Fitting a Nanobody to a Response Regulator

A surface that mixes charged and hydrophobic groups poses a chemical problem: a binder must cover the greasy parts without stranding the charges away from water. Here that surface belongs to a response regulator transcription factor from Actinomycetes, and the binder is a nanobody.

The target sequence is: MTERLMDLVSTGRATASPDPRLDRLSEREVEVLTRVGLGETNDEIASALHLSPATARTYVSRILAKLSARDRPELVVIAHRSGLVR

The starting nanobody is: QVQLQESGGGLVQAGGSLRLSCTVSGRTSNSPVGGWFRQAAGKGREFVAAMNTVLGDTYHTDSVKGRFTISKDSAKNTMYLQMNSLKPEDTAVYYCAHALNIDTILNPESIKNWGQGTQVTVSS

A model of the two together, with the target as the first chain:
Amino acid sequence: MTERLMDLVSTGRATASPDPRLDRLSEREVEVLTRVGLGETNDEIASALHLSPATARTYVSRILAKLSARDRPELVVIAHRSGLVR
Amino acid sequence: QVQLQESGGGLVQAGGSLRLSCTVSGRTSNSPVGGWFRQAAGKGREFVAAMNTVLGDTYHTDSVKGRFTISKDSAKNTMYLQMNSLKPEDTAVYYCAHALNIDTILNPESIKNWGQGTQVTVSS
């Protein structure tokens, strides 16, 4: 029996086009933004990416600036609407 | 401009193995989803495998599941397709692509930039 592709839960959830401002982000910043979209705290992000918590906070601040986002909840929205997370 | 380069193709006997590589050159890619596609002579491109390099999820089309494994070496910014137990039906030109989300990678018509591909030929 062949194993099936893992279903992305693409069963009707629309993924909008990625936010074009994401082109401004580095690979590491996209990783951080993805984890912000998962709801991870700066400590959890730091642990997952082998950073200090201070460095994780700095990444979040840079992402806010680069995306002209007001706050972390707006980053969560951007991550979900761009399909970085489900 | 991001440029993709596939390599590692060749001629191999059925039952054999090959490992394909996909490297990104030019500007640093920020796209966390990588994928492999193939196009047999006279046919359209079809999805083979993909992975989200941040979340770790992998996806394979049914015909290659258990035989092909997608992976990434973060230090080298290189994505691989390990192909084992190759069959003549796997003969095709193989292409890689990157995207911000899996929905784009699962639909090859959404992909605008393709490399030249690498030929894989599996003989009896």
């Amino acid at each position: 029996m062949t194993e099936r592709l893992m279903d992305l839960v693409s069963t009707g959830r629309a993924t909008a086009s990625p936010d074009p401002r994401l082109d401004r982000l580095s690979e590491r910043e996209v990783e951080v933004l993805t984890r912000v979209g998962l709801g991870e705290t700066n400590d959890e992000i730091a642990s997952a990416l082998h950073l200090s918590p201070a460095t994780a906070r700095t990444y979040v601040s840079r992402i806010l600036a680069k995306l002209s986002a007001r706050d972390r909840p707006e980053l969560v929205v951007i991550a979900h609407r761009s399909g970085l997370v489900r | 401009q991001v440029q993709l380069q596939e390599s590692g193709g060749g001629l191999v006997q059925a039952g054999g193995s090959l490992r394909l590589s996909c490297t990104v050159s030019g500007r640093t890619s920020n796209s966390p989803v990588g994928g492999w596609f193939r196009q047999a002579a006279g046919k359209g491109r079809e999805f083979v495998a993909a992975m989200n390099t941040v979340l770790g999820d992998t996806y394979h089309t049914d015909s290659v599941k258990g035989r092909f494994t997608i992976s990434k070496d973060s230090a080298k910014n290189t994505m691989y397709l390990q192909m084992n137990s190759l069959k003549p039906e796997d003969t095709a030109v193989y292409y890689c692509a990157h995207a911000l989300n899996i929905d784009t990678i699962l639909n090859p018509e959404s992909i605008k930039n393709w490399g030249q591909g690498t030929q894989v030929t599996v003989s009896s």

All structures and outcomes are computed rather than measured, each effect reflecting a model's assessment of the interface. Numbering is sequential along each chain, not by antibody convention. Each variant is compared with the working design, the best so far.

Bearing S to Q at position 29 in CDR1 and V to K at position 54 in CDR2, the nanobody is predicted to bind less strongly. Its S29 only grazes target E27, while V54 rests against target E31 and T34. Lysine may fit poorly there, but the variant has no reliable pose, and either mutation could be responsible.

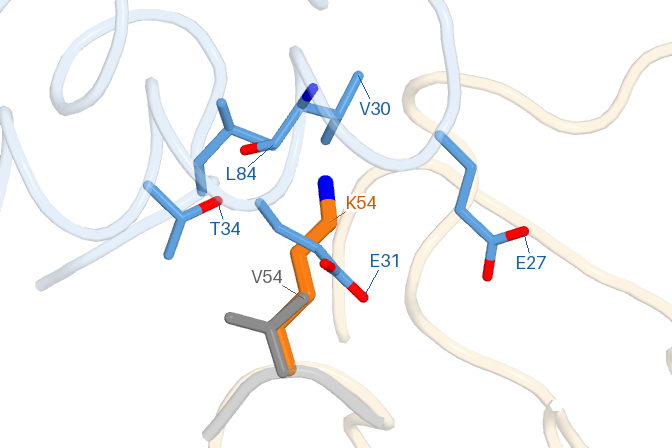
V to K at position 54, overlaid on the earlier pose near target E31 and T34, with the old side chain gray, the new orange and target residues blue. Throughout, dashed lines are the polar contacts of just the one model drawn; the description keeps to bonds found in a majority of the models.

Consider D to L at position 57 in CDR2: predicted affinity rises. Aspartate has no steady contact, whereas leucine lies against target R86, which the binder's L55 and I102 now also reach. A hydrophobic group plausibly suits the hydrocarbon stem of this arginine. L57 enters the working design.

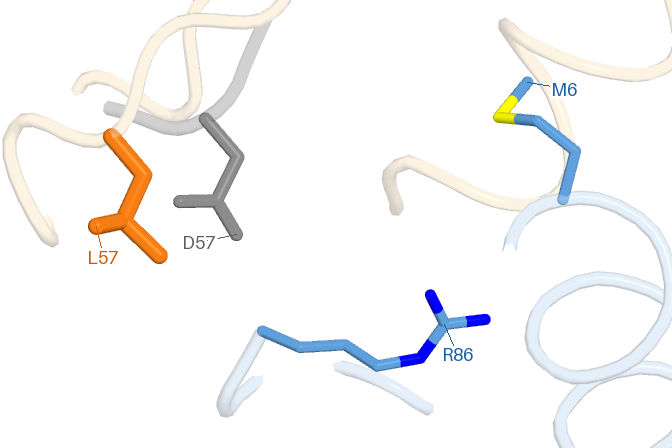
D to L at position 57, with target M6 and R86.

D to S at position 103 in CDR3 seems to hurt modelled binding badly. Aspartate forms a salt bridge with target R86; short, neutral serine cannot, and the variant is not placed with confidence.

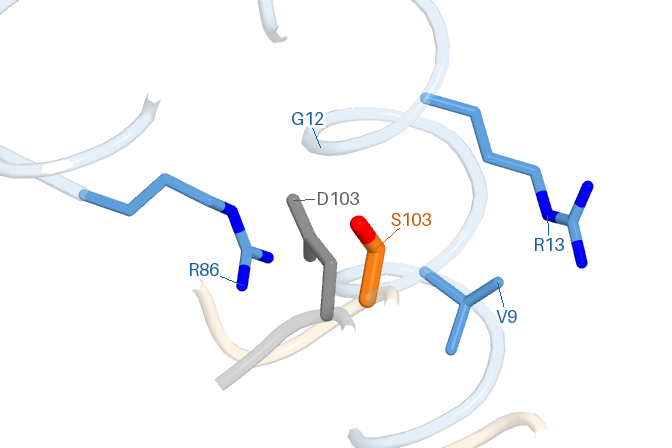
D to S at position 103, with target V9, R13 and R86.

The model estimates that L to D at position 57 with I to L at position 102 greatly diminishes binding. Both original residues touch target R86, and no dependable pose survives their replacement. Undoing the earlier gain probably contributes, though the effect at 102 is not isolated.

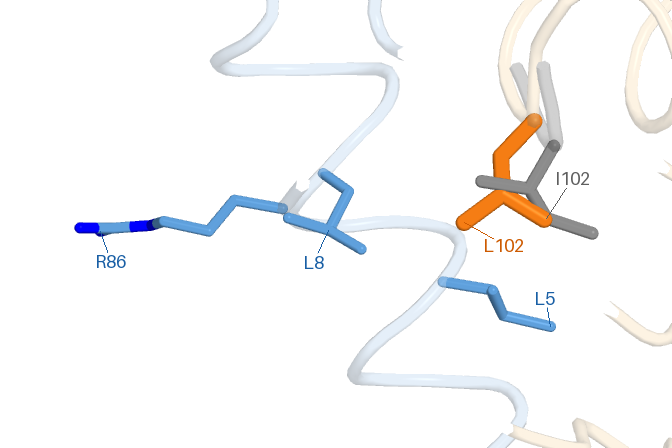
I to L at position 102, with target L5, L8 and R86.

With N to I at position 52, V to L at position 54 and L to D at position 106, affinity is expected to fall sharply. Isoleucine cannot make N52's side-chain hydrogen bond to the backbone of target R86, and leucine may crowd target E31 and T34. The binder's L106 has no steady contact. Without a credible pose, the causes remain unresolved.

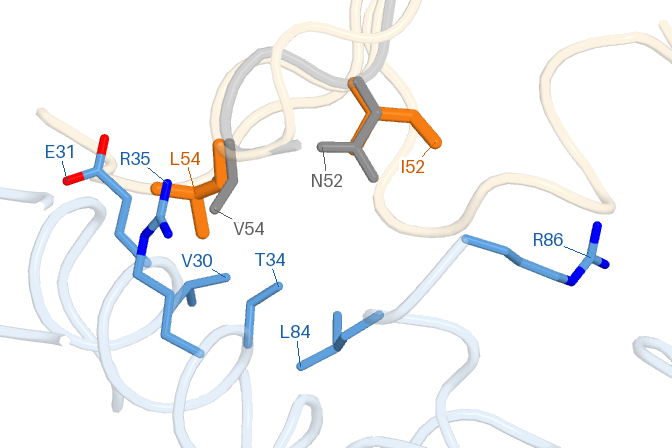
V to L at position 54 and N to I at position 52, overlaid on the earlier pose near target E31, T34 and R86.

Bearing L to Q at position 55, the nanobody is predicted to bind far less strongly. This CDR2 leucine nestles among target T34, L38, V85 and R86. Glutamine yields no reliable pose, suggesting that a polar amide is unwelcome in this largely hydrophobic patch.

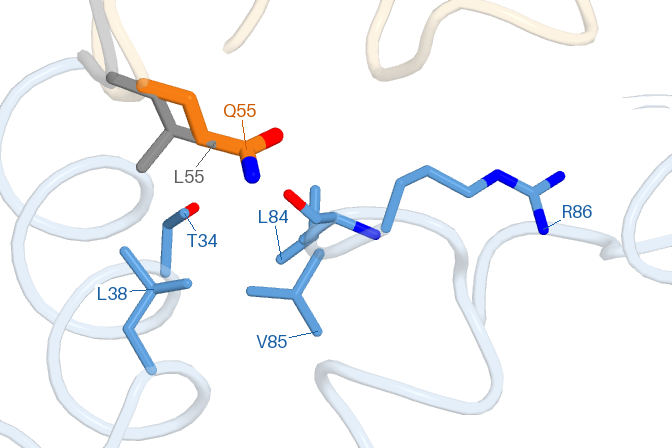
L to Q at position 55, with target T34, L38, V85 and R86.

Consider T to R at position 53 with L to W at position 100: computed affinity rises greatly. Where threonine has no steady partner, arginine forms salt bridges with target E27 and E31 along an acidic helix. In CDR3, tryptophan keeps leucine's contacts with target P18, L22 and L84, and its broad ring also reaches V30. Either or both could explain the gain, despite lost contacts at binder N30 and L57. Both mutations are kept.

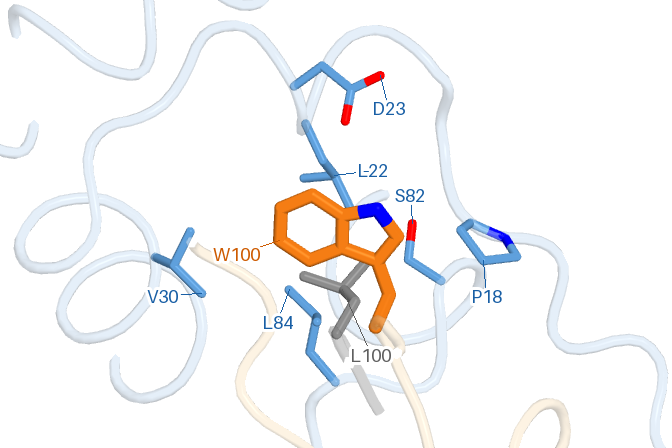
L to W at position 100, with target P18, L22, V30 and L84.

N to R at position 30 with L to I at position 55 appears to hurt predicted binding. Arginine adds contacts with target D23 and E27, but the binder's R53 loses both salt bridges, perhaps through competition. Isoleucine, branched nearer the backbone, holds target V85 and R86 but gives up T34 and L38.

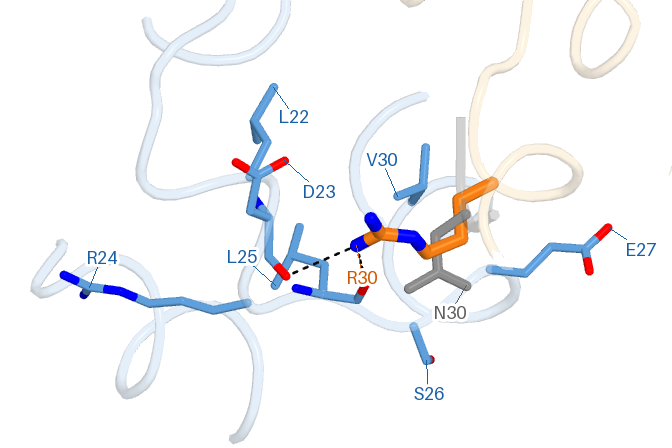
N to R at position 30, with target D23, L25, S26 and E27.

The model estimates that T to I at position 104 diminishes binding. Threonine makes no steady contact, and isoleucine merely brushes target A16. The pose shifts, but the contacts do not clearly explain the loss.

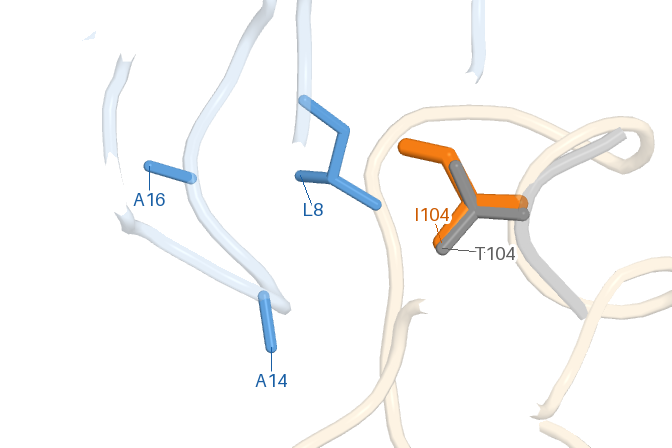
T to I at position 104, with the old binder overlaid on the new pose near target A14 and A16.

With N to H at position 30, E to A at position 109 and S to A at position 110, affinity is expected to increase. Histidine trades a hydrogen bond to the backbone of target L25 for contact with E27, while remaining against S26. Neither CDR3 position engages the target steadily, before or after, but binder D103 gains a hydrogen bond to the backbone of target A16. The credit cannot be divided, and all three mutations carry forward.

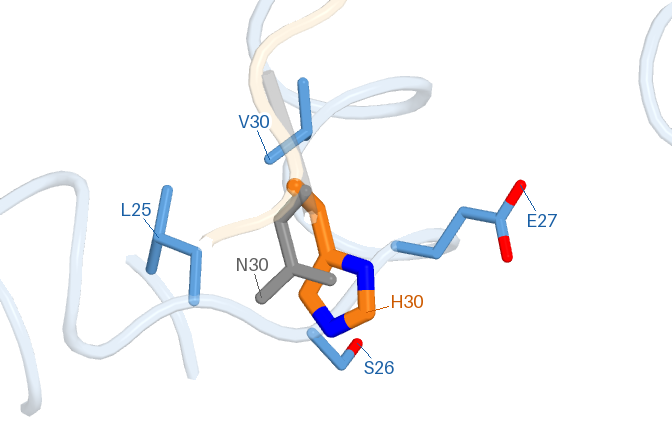
N to H at position 30, with target L25, S26 and E27.

Bearing H to N at position 30 and L to D at position 57, the nanobody is predicted to bind much more weakly. Asparagine recovers its bond to target L25. However, L57, back against target R86 in the working design, gives way to an unengaged aspartate, and binder L55 loses target V85 and R86. Position 57 may therefore support its neighbor's packing.

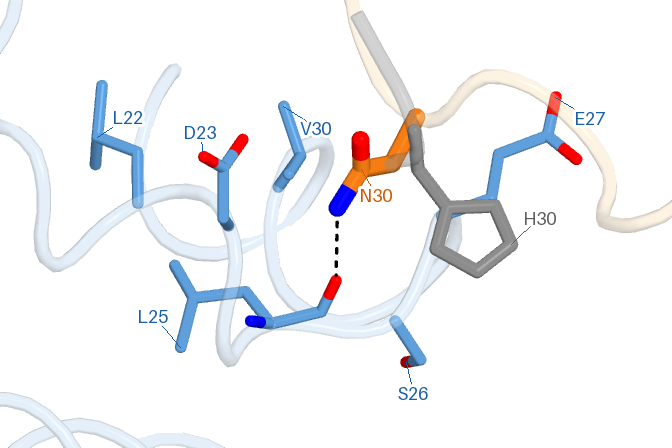
H to N at position 30, with target L25, S26, E27 and V30.

Consider N to W at position 101 with D to Y at position 103: modelled affinity drops steeply. The original residues hydrogen-bond to the target backbone at S82 and A16, respectively, and the aspartate also pairs with target R86. Two bulky rings may not fit these polar sites, although no trustworthy pose shows this.

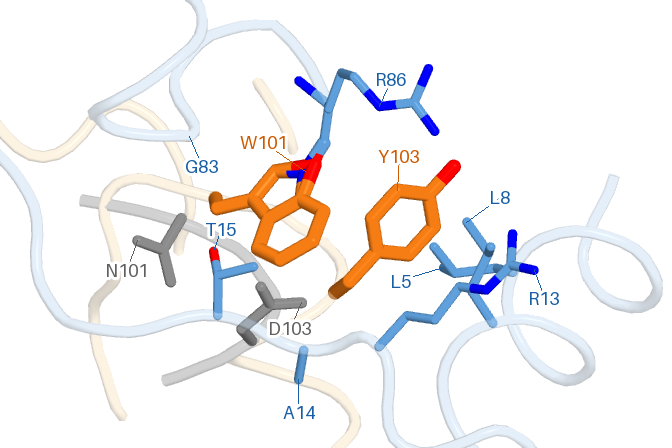
N to W at position 101 and D to Y at position 103, with target T15, G83 and R86.

D to Q at position 103 seems about neutral for predicted binding. Glutamine loses the salt bridge to target R86 but keeps the hydrogen bond to A16. The charge thus appears dispensable in this working design, which retains aspartate.

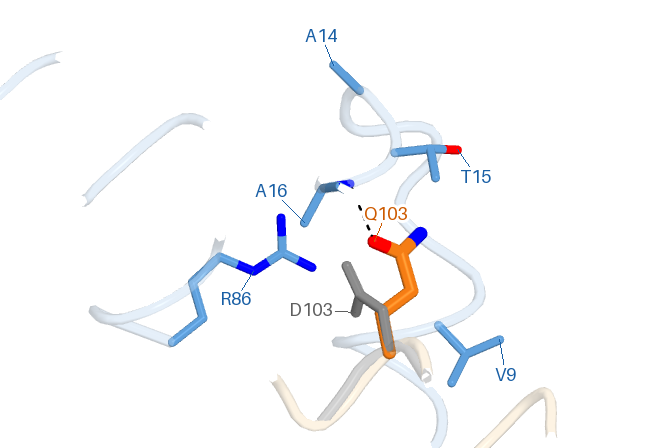
D to Q at position 103, with target A16 and R86.

The model estimates that D to E at position 103 leaves binding essentially unchanged. Glutamate makes the opposite trade, keeping the bridge to target R86 and losing A16. Either polar contact may suffice, and serine, tried in an earlier design, may be too short for both. Aspartate again stays.

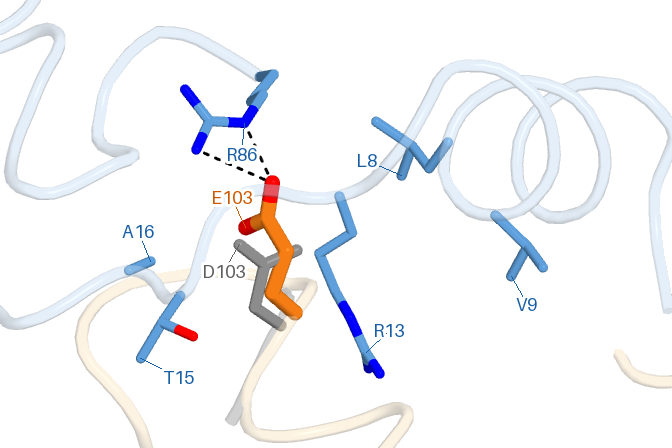
D to E at position 103, with target A16 and R86.

With L to W at position 57 and L to V at position 106, affinity is expected to rise. Tryptophan exchanges packing against target R86 for a hydrogen bond to its backbone, and reaches T2 and L5 on the target's first helix. Position 106 has no steady contact either way, so the indole is the likelier, though unisolated, cause. Both mutations join the working design.

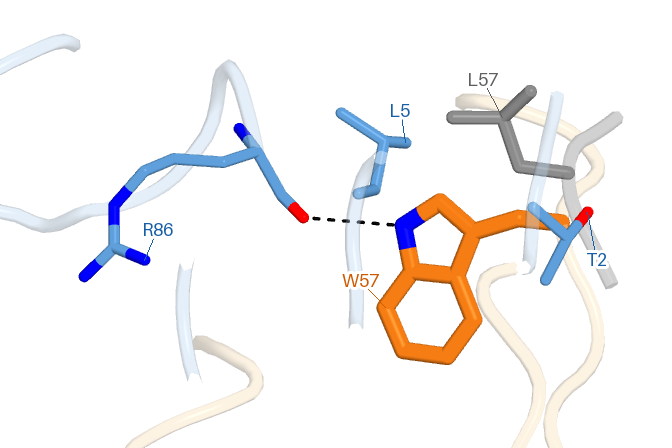
L to W at position 57, with target T2, L5 and R86.

Bearing H to R at position 30 and W to D at position 57, the nanobody is predicted to bind far less strongly. Arginine adds hydrogen bonds to the target backbone at D23 and L25, but aspartate forfeits all of tryptophan's contacts. The pose shifts, and binder L55 again loses target V85 and R86.

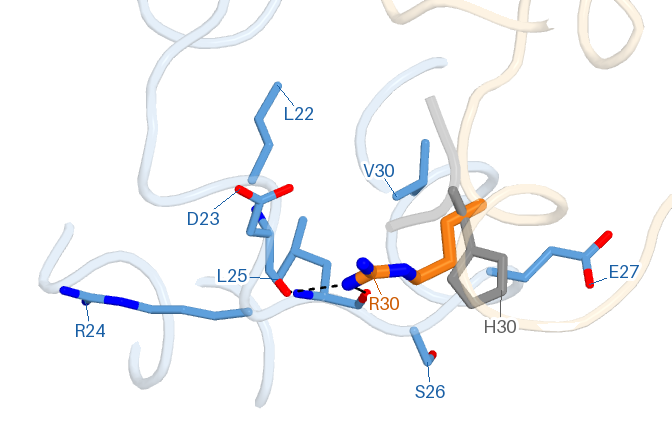
H to R at position 30, with target D23, L25, S26 and E27.

Consider Y to M at position 59 with T to F at position 104: computed affinity is lowered. Methionine loses tyrosine's contact with target M6, while phenylalanine gains one with target P18. The lost aromatic packing may matter, as may added bulk at 104, where isoleucine is also disfavored.

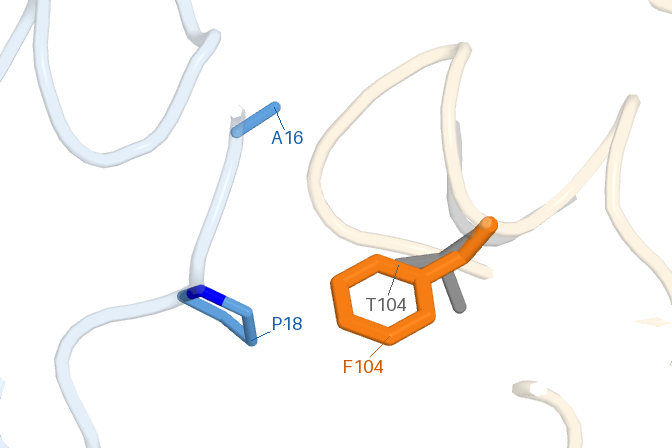
T to F at position 104, with target A16 and P18.

W to Y at position 100 with N to I at position 101 appears to hurt predicted binding severely. Tyrosine gains hydrogen bonds to target L22 and D23 but no longer reaches V30. Isoleucine touches target P18 and G83 but loses the bond to S82. The new polar contacts perhaps do little more than replace bonds to water.

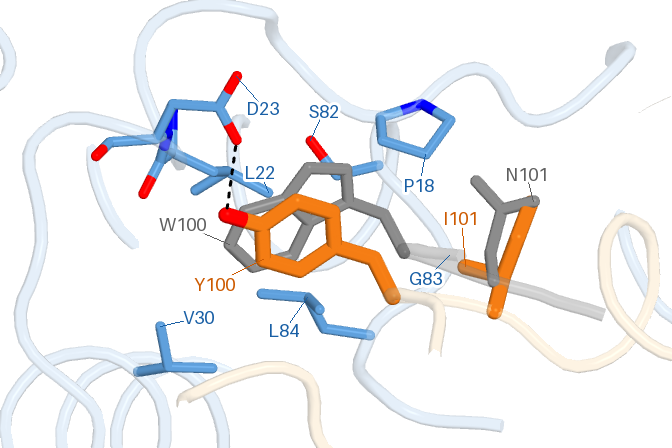
W to Y at position 100 and N to I at position 101, with target P18, D23, V30 and S82.

The best design overall, predicted to bind far more strongly than the start and with a confidently modelled interface, carries H30, R53, W57, W100, V106, A109 and A110.

Its sequence is: QVQLQESGGGLVQAGGSLRLSCTVSGRTSHSPVGGWFRQAAGKGREFVAAMNRVLGWTYHTDSVKGRFTISKDSAKNTMYLQMNSLKPEDTAVYYCAHAWNIDTIVNPAAIKNWGQGTQVTVSS

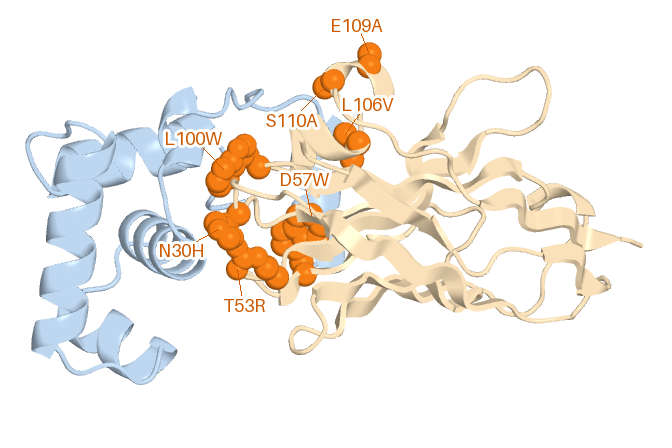
The final complex, with the target pale blue, the binder pale orange and side chains that differ from the start as orange spheres.

The predictions favor a binder with two hydrophobic anchors. In CDR2, leucine at 55 and a large hydrophobic residue at 57, tryptophan in the best design, gather around target V85 and R86. In CDR3, tryptophan at 100 spans target P18, L22, V30 and L84. Polar partners surround them: arginine at 53 for target E27 and E31, asparagine at 101 for the backbone of target S82, and aspartate, glutamate or glutamine at 103. Histidine at 30, valine at 54 and tyrosine at 59 complete the favored surface.

The clearest things to avoid are glutamine at 55, aspartate at 57, serine at 103 and isoleucine at 104. Arginine at 30, larger residues at 54 and hydrophobic replacements at 101 are also suspect, although they appear only alongside other mutations.